# Side-chain changes in a minibinder for a bacterial four-helix bundle

The target is a bacterial four-helix bundle protein, possibly one domain of a longer chain. The site considered here is a largely helical surface that mixes nonpolar side chains with polar and charged ones.

Target sequence: MFKFTQLRAWQNARKFAVEVYRLTSEFPSDERYGLTAQIRRSSVSVSANIAEGFSRQGAKEKAQFYSIALGSLTETLSHAYIANDLGFLPSDRLQLLEEKVTDIHKMTNGLIKSAKGRTS

Starting minibinder, 89 residues: GKKEGEKKEDEKKEDEEKALRIEIMAALAGMSFPEQKRKLLEIVDNANISDDDKAALKRHMRELIEDGLFPMIIVFIFGRRLAEVIKKN

Here is the predicted structure of the unmutated complex.
């Protein structure tokens, strides 16, 4: 049976992506193929790259995919700040996303450390 | 719907916080992370806020670094929090 679904980092990244979809459903329809599409794509990529890193066998490959997940997490937060600047995303919702980003980042750092420690 | 008076105050506070955050981020443009950290802590020290708030902000910076977040994320989160604390007063 697949084990990546048992990773706390993946579970939190999945919930994060769902929350991004819920928050962006209220964005102006003019953004459907703009900011809305971009922030949703990057948010989904977080969990996808955690799953990919888990599935890889080599420590370096695992760390690479986990690092890509952190890049997608960063991109998602950057889009959220733009959305806040434009008035699409209230500041209290931005703060919620910051908290989730922090938690997922810490968990994913743990996955990178674990993968690298196995090669020592 | 919020009451008219409460909504006006919330919007004004949020606008002031955003403006300050944007000003802070502009002041950090082009700096390395060590320089950005020094500048942010300088702003904390010079802000017209309580000593308790200054200490809490300095603790927050240490926690963000200890959590191993990317520098850009640290600066975004801290910059927003700093603006919030300054405008709370």
């Amino acid at each position: 049976m697949f084990k990546f679904t048992q990773l706390r980092a993946w579970q939190n990244a999945r919930k994060f992506a769902v929350e991004v979809y819920r928050l962006t459903s209220e964005f102006p329809s003019d953004e459907r193929y703009g900011l809305t599409a971009q922030i949703r794509r990057s948010s989904v990529s977080v969990s996808a790259n955690i799953a990919e890193g888990f599935s890889r066998q080599g420590a370096k490959e695992k760390a690479q995919f986990y690092s890509i997940a952190l890049g997608s997490l960063t991109e998602t937060l950057s889009h959220a700040y733009i959305a806040n600047d434009l008035g699409f995303l209230p500041s209290d919702r931005l703060q919620l996303l910051e908290e989730k980003v922090t938690d997922i980042h810490k968990m994913t750092n743990g996955l990178i450390k674990s993968a690298k420690g196995r090669t020592s | 719907g919020k009451k008219e008076g409460e909504k006006k105050e919330d919007e004004k506070k949020e606008d002031e916080e955003k403006a300050l955050r944007i000003e802070i981020m502009a002041a950090l443009a082009g700096m390395s992370f060590p320089e950005q950290k020094r500048k942010l802590l300088e702003i904390v020290d010079n802000a017209n806020i309580s000593d308790d708030d200054k200490a809490a902000l300095k603790r927050h910076m240490r926690e963000l670094i200890e959590d191993g977040l990317f520098p850009m994320i640290i600066v975004f989160i801290f910059g927003r929090r700093l603006a919030e604390v300054i405008k709370k007063n």

The binder's first helix lies by target Y81, N84, D85 and S91. The end of its third helix and the following loop meet target L70, T102, H105, K106 and N109. Its fourth helix covers the ground between, including target T74, L77, Y81, E98 and V101.

All structures and binding outcomes here are computational estimates, and none has been measured. Each step changes the best design so far, called the parent, and is compared with it.

## Step 1: I77F

I77F is predicted to be severely damaging. In the parent, binder I77 packs against target E98 from the fourth helix. With phenylalanine there, the binder has no reliable modelled position on the target. The ring may be too bulky for the space, although no new contacts are available to confirm this.

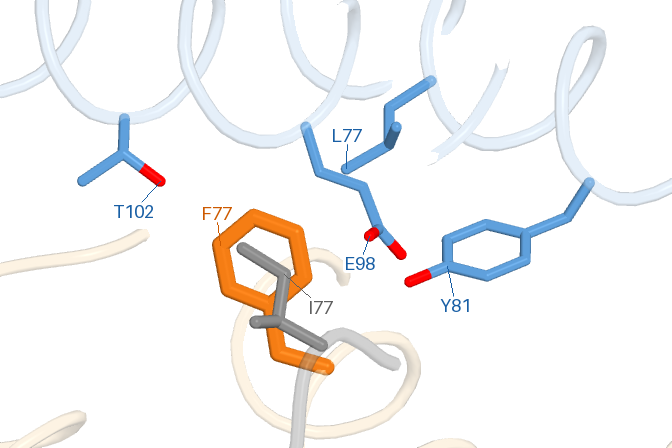
Binder change I77F near target L77, Y81, E98 and T102, with the old side chain gray, the new one orange and target residues blue. Each close-up shows one of several predicted models, with close polar atoms joined by dashes; the text goes by what most predictions agree on, which may be fewer bonds.

## Step 2: K18M, D67A and E84R

With K18M, D67A and E84R, the modelled interaction gets much weaker. Binder K18 hydrogen-bonds to the backbone of target N84, binder D67 forms a salt bridge with target K106, and binder E84 only grazes target Q95. Methionine and alanine cannot supply the two polar interactions, but the variant has no dependable placement from which to apportion blame.

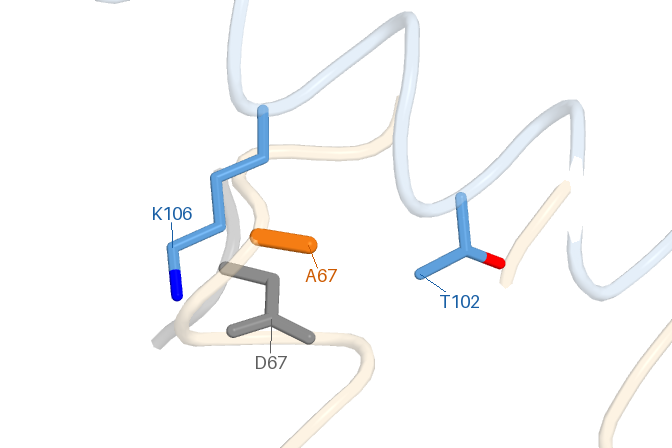
Binder change D67A beside target T102 and K106.

## Step 3: K18F

K18F alone makes a far poorer predicted binder. The parent's lysine both packs against target N84 and hydrogen-bonds to its backbone. Phenylalanine offers packing surface but no side-chain donor, and the predicted arrangement becomes uncertain. Nonpolar bulk appears to be no substitute for the lysine's amine.

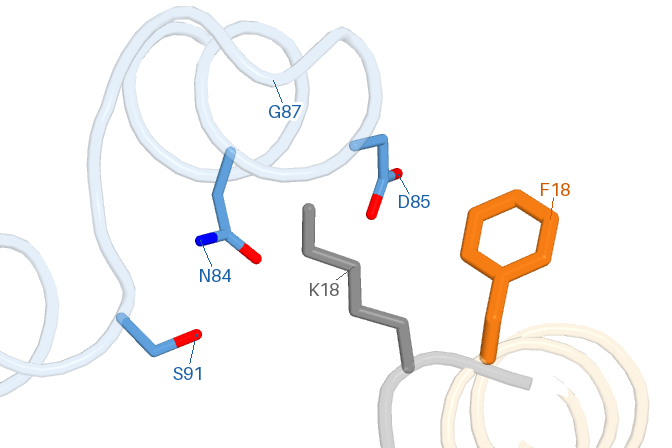
Binder change K18F near target N84, D85, G87 and S91.

## Step 4: D67N, L69K and F76Y

The combination D67N, L69K and F76Y greatly underperforms in silico, yielding no trustworthy complex. D67N removes the charge that pairs with target K106. L69K puts a charge where leucine packs on target T102 and H105, and F76Y adds a hydroxyl to a ring lying against target Y81. Any of these could contribute.

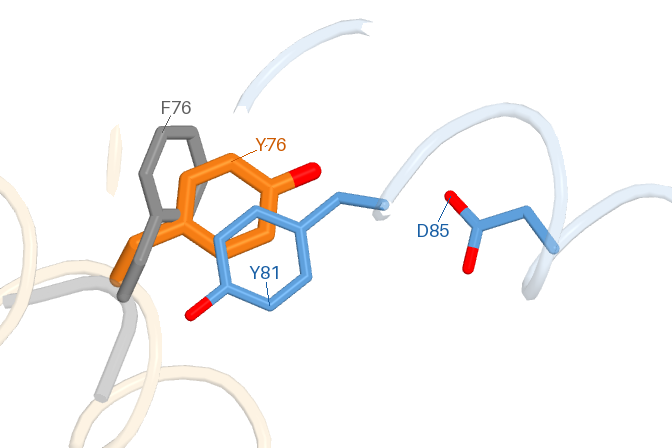
Binder change F76Y beside target Y81 and D85.

## Step 5: K18Q, R80K and E84D

For K18Q, R80K and E84D, the predicted effect is strongly negative, and the binder's placement is unresolved. The parent's R80 packs on target Y81, L94, Q95 and E98 and forms a salt bridge with E98. Lysine keeps the charge but lacks arginine's broad, flat tip. Glutamine shortens and neutralizes binder position 18, while E84D alters a marginal contact. Their separate effects are unknown.

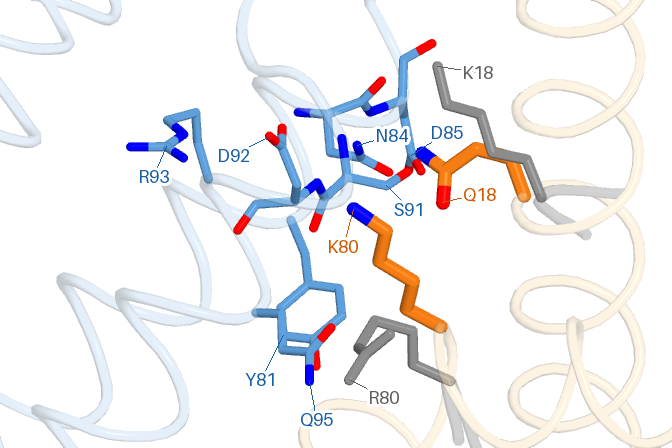
Binder changes K18Q and R80K, overlaid on the parent's pose, near target Y81, N84, D85, S91 and Q95.

## Step 6: L69K, F70D and R80K

Together, L69K, F70D and R80K are predicted to be highly damaging. In the parent's loop, L69 and F70 both rest on target H105, with F70 also reaching target L70. Charging both plausibly spoils this packing. However, binder R80 changes too, and no credible bound arrangement emerges to distinguish the causes.

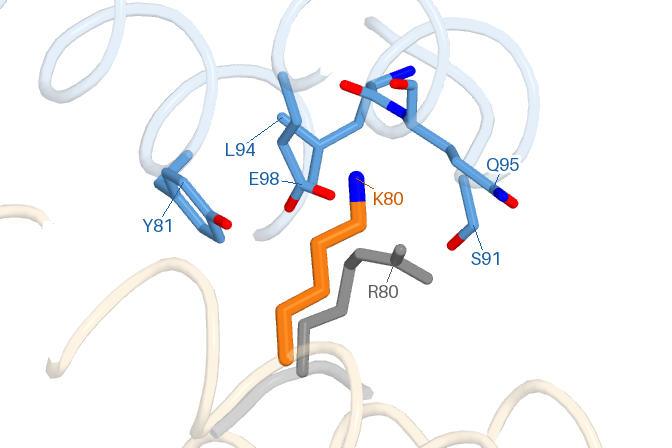
Binder change R80K, overlaid on the parent's pose, near target Y81, L94, Q95 and E98.

## Step 7: R21T, D67E and F70D

R21T, D67E and F70D give a much poorer predicted binder that cannot be placed with confidence. Binder R21 packs on target Y81, hydrogen-bonds to N84 and pairs with D85. Threonine has neither its reach nor its charge. D67E lengthens the acid facing target K106, and F70D again removes the loop's ring, so both ends of the interface are altered at once.

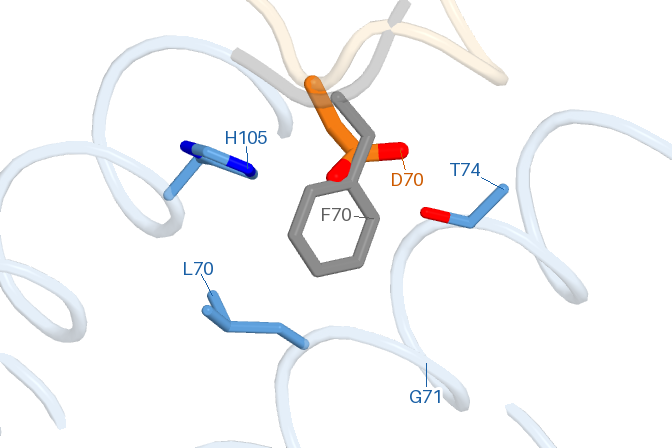
Binder change F70D near target L70, G71, T74 and H105.

## Step 8: R21Q, M72S and R80H

The modelled interaction weakens sharply with R21Q, M72S and R80H, leaving the binding geometry undefined. Glutamine and mostly neutral histidine are unlikely to replace the arginines' salt bridges to target D85 and E98. Serine also offers less surface than the methionine that packs on target T74.

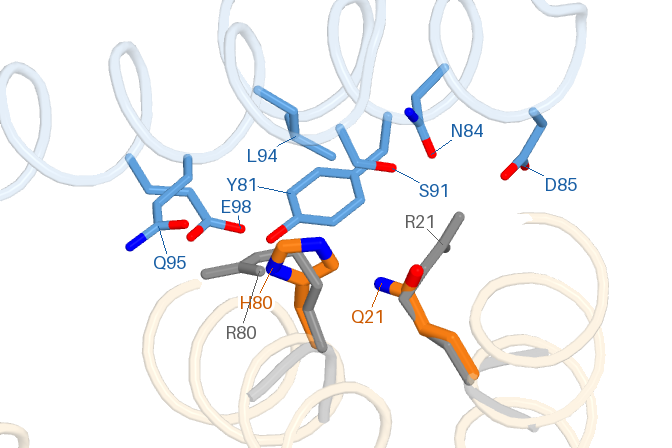
Binder changes R80H and R21Q, overlaid on the parent's pose, near target Y81, N84, D85 and E98.

## Step 9: R21H, D67A and R80H

A variant carrying R21H, D67A and R80H underperforms by a wide margin in silico. These changes replace the binder's partners in the salt bridges to target D85, K106 and E98, respectively. No convincing complex is predicted, which fits a collective role for the charge pairs without ranking them. The starting design is still the parent.

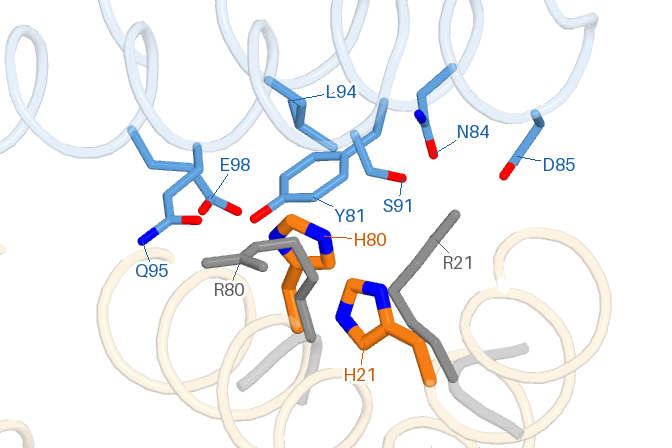
Binder changes R80H and R21H near target Y81, N84, D85 and E98.

## Step 10: F70Y

F70Y is predicted to be advantageous. Tyrosine preserves the phenylalanine's packing on target L70 and H105, and its backbone gains a hydrogen bond to H105. The added hydroxyl has no identified partner, so the benefit may come from a small adjustment in how the loop sits. This variant becomes the parent.

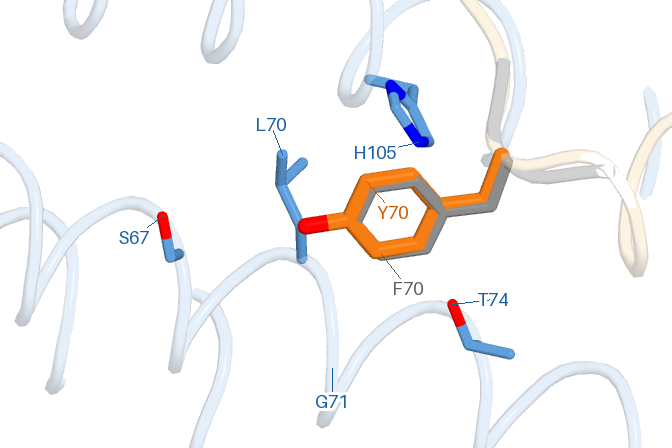
Binder change F70Y near target S67, L70, G71, T74 and H105.

## Step 11: E17M, F76M and E84Q

With E17M, F76M and E84Q, the design greatly outperforms its parent in silico. Binder M76 retains the phenylalanine's packing on target S78 and Y81 and its backbone hydrogen bond to Y81, and it also reaches target L77. A flexible side chain may follow this surface better than a rigid ring. Binder M17 just brushes target S91, where E17 had no lasting contact, and Q84 gives up the faint contact with target Q95.

Elsewhere, binder R21 loses its hydrogen bond to target N84. Binder R80 gains packing on target Y81 and loses it on Q95 and E98, while keeping its salt bridge. No single change can be credited, and all three pass into the new parent alongside F70Y.

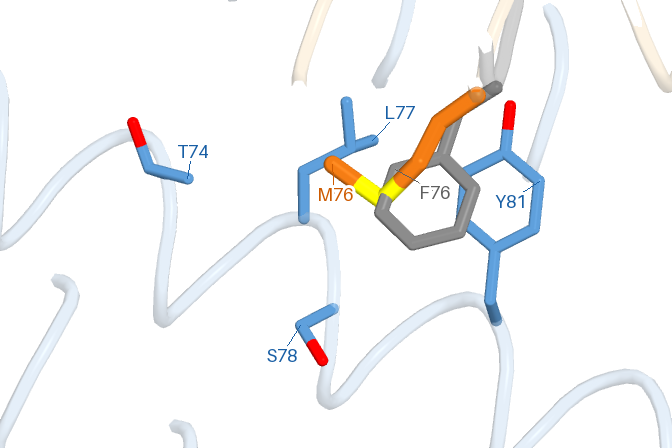
Binder change F76M near target T74, L77, S78 and Y81.

## Step 12: I43A, E63K and R80H

The predicted effect of I43A, E63K and R80H is very negative, with no reliable docking of the binder. Of the three original residues, only R80 steadily touches the target, at Y81, L94 and E98. Its loss is the obvious suspect, but the changes in the second and third helices could disturb the binder's own fold.

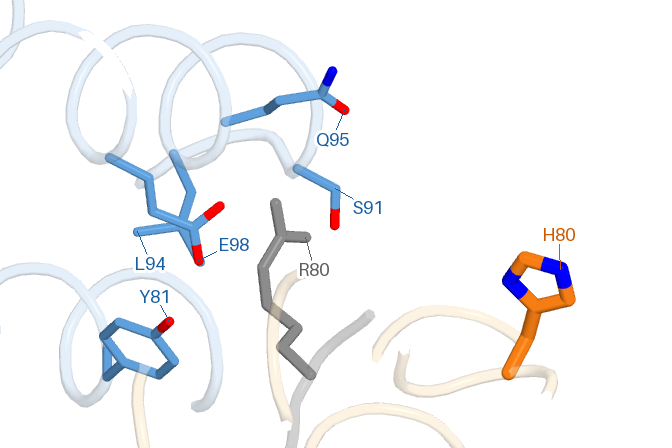
Binder change R80H, overlaid on the parent's pose, near target Y81, L94, Q95 and E98.

## Step 13: K18L, D67E and I73Q

K18L, D67E and I73Q make the modelled interaction far weaker and its geometry doubtful. Binder I73 sits against target T74, L77 and V101, a largely nonpolar patch where glutamine's amide would probably lack partners. The simultaneous loss of the K18 amine and lengthening of D67 prevent a firm attribution.

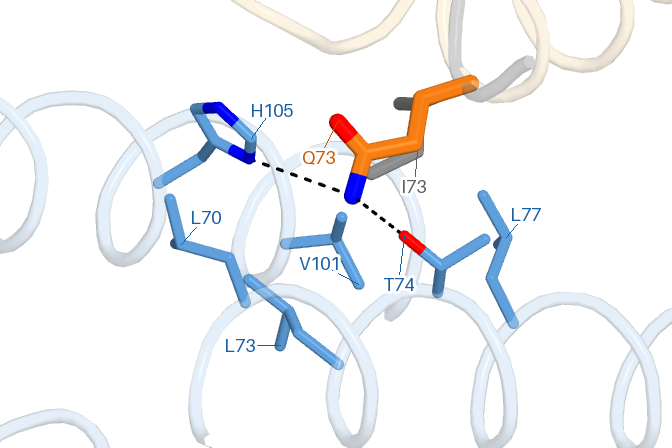
Binder change I73Q near target L70, T74, L77, V101 and H105.

## Step 14: K18D

K18D by itself is predicted to be very damaging. The lysine's packing and hydrogen bond at target N84 disappear, and aspartate makes no lasting target contact. Nearby target D85 may also repel the acid. Taken with K18F, this suggests that the position needs a long side chain with a positive, hydrogen-donating tip.

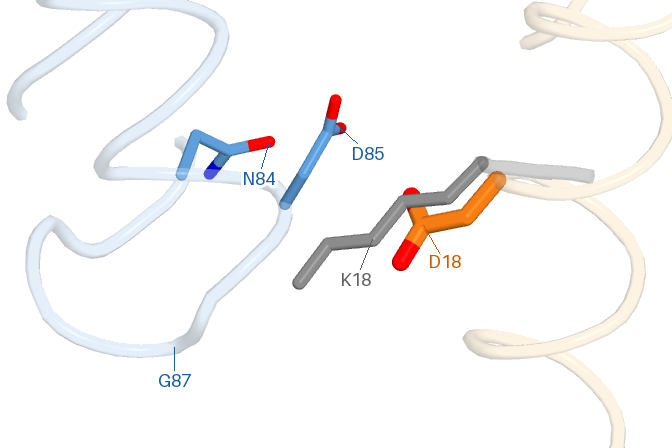
Binder change K18D near target N84, D85 and G87.

## Step 15: G79V

G79V is predicted to be tolerated, performing about as well as the parent. Neither glycine nor valine at this fourth-helix position keeps contact with the target, so the added bulk apparently has nothing to gain there. The parent is retained.

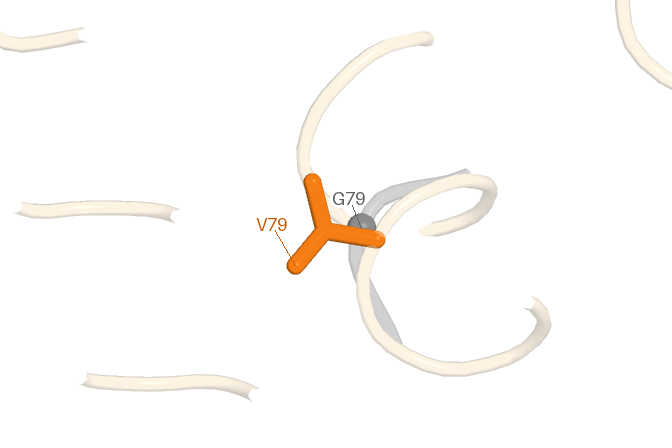
Binder change G79V, with no target residue close enough to be drawn.

## Step 16: D67R

D67R yields a poorer predicted binder. The aspartate packs and pairs with target K106, and its backbone hydrogen-bonds to target N109. Arginine loses these contacts and hydrogen-bonds to target T102 instead, while binder R80 regains packing on target E98. The new contacts apparently do not repay the cost of reversing the charge beside K106, and the change is dropped.

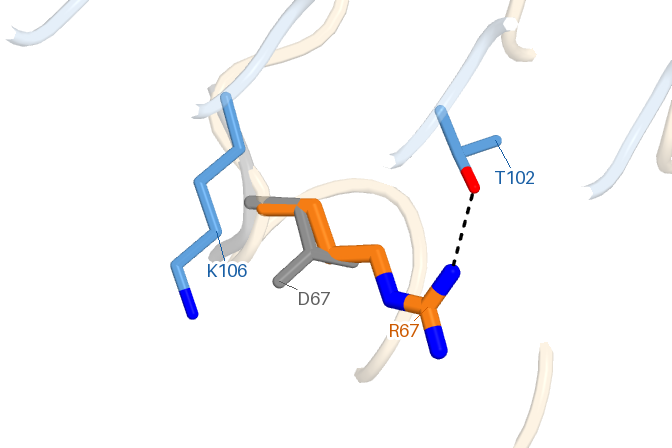
Binder change D67R beside target T102 and K106.

## The design with E17M, F70Y, F76M and E84Q

The best design is the one from step 11. It is a far better predicted binder than the start, and its interface is modelled with confidence. In the final model, binder Y70 packs on target L70 and H105, although the backbone hydrogen bond seen in step 10 is absent.

Final sequence: GKKEGEKKEDEKKEDEMKALRIEIMAALAGMSFPEQKRKLLEIVDNANISDDDKAALKRHMRELIEDGLYPMIIVMIFGRRLAQVIKKN

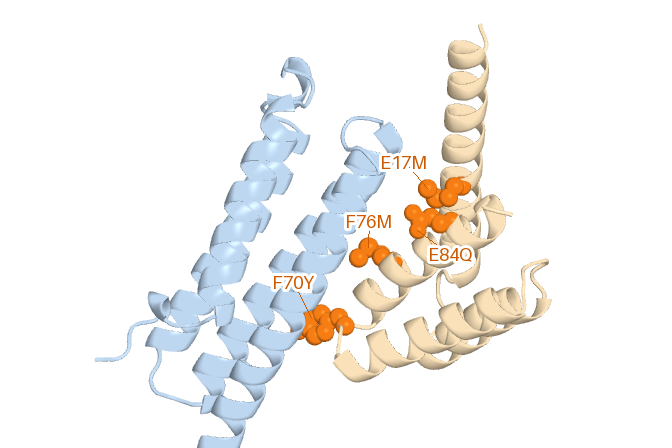
The final complex, with the target pale blue, the binder pale orange and side chains that differ from the start shown as orange spheres.

## What this target wants from a binder

The predictions favor nonpolar packing flanked by well-placed charges. In the middle, binder M72, I73, M76 and I77 cover target T74, L77, S78, Y81, E98 and V101. Isoleucine is preferred to phenylalanine at binder position 77, while methionine at 76 is supported only as part of a combination. In the loop, L69 and an aromatic residue at 70, preferably tyrosine, rest on target H105.

Around this center, single changes support keeping binder K18 at the backbone of target N84 and binder D67 opposite target K106. Binder R21 and R80 pair with target D85 and E98 and also look worth keeping, though neither is changed in isolation. Binder E14 adds a hydrogen bond to target S91.

The predictions disfavor an aromatic or acidic side chain at binder position 18, a positive charge at 67 and a bulky ring at 77. With less certainty, they also argue against shortening the two arginines or placing polar side chains at the packing positions 69, 72 and 73, or an acid at 70.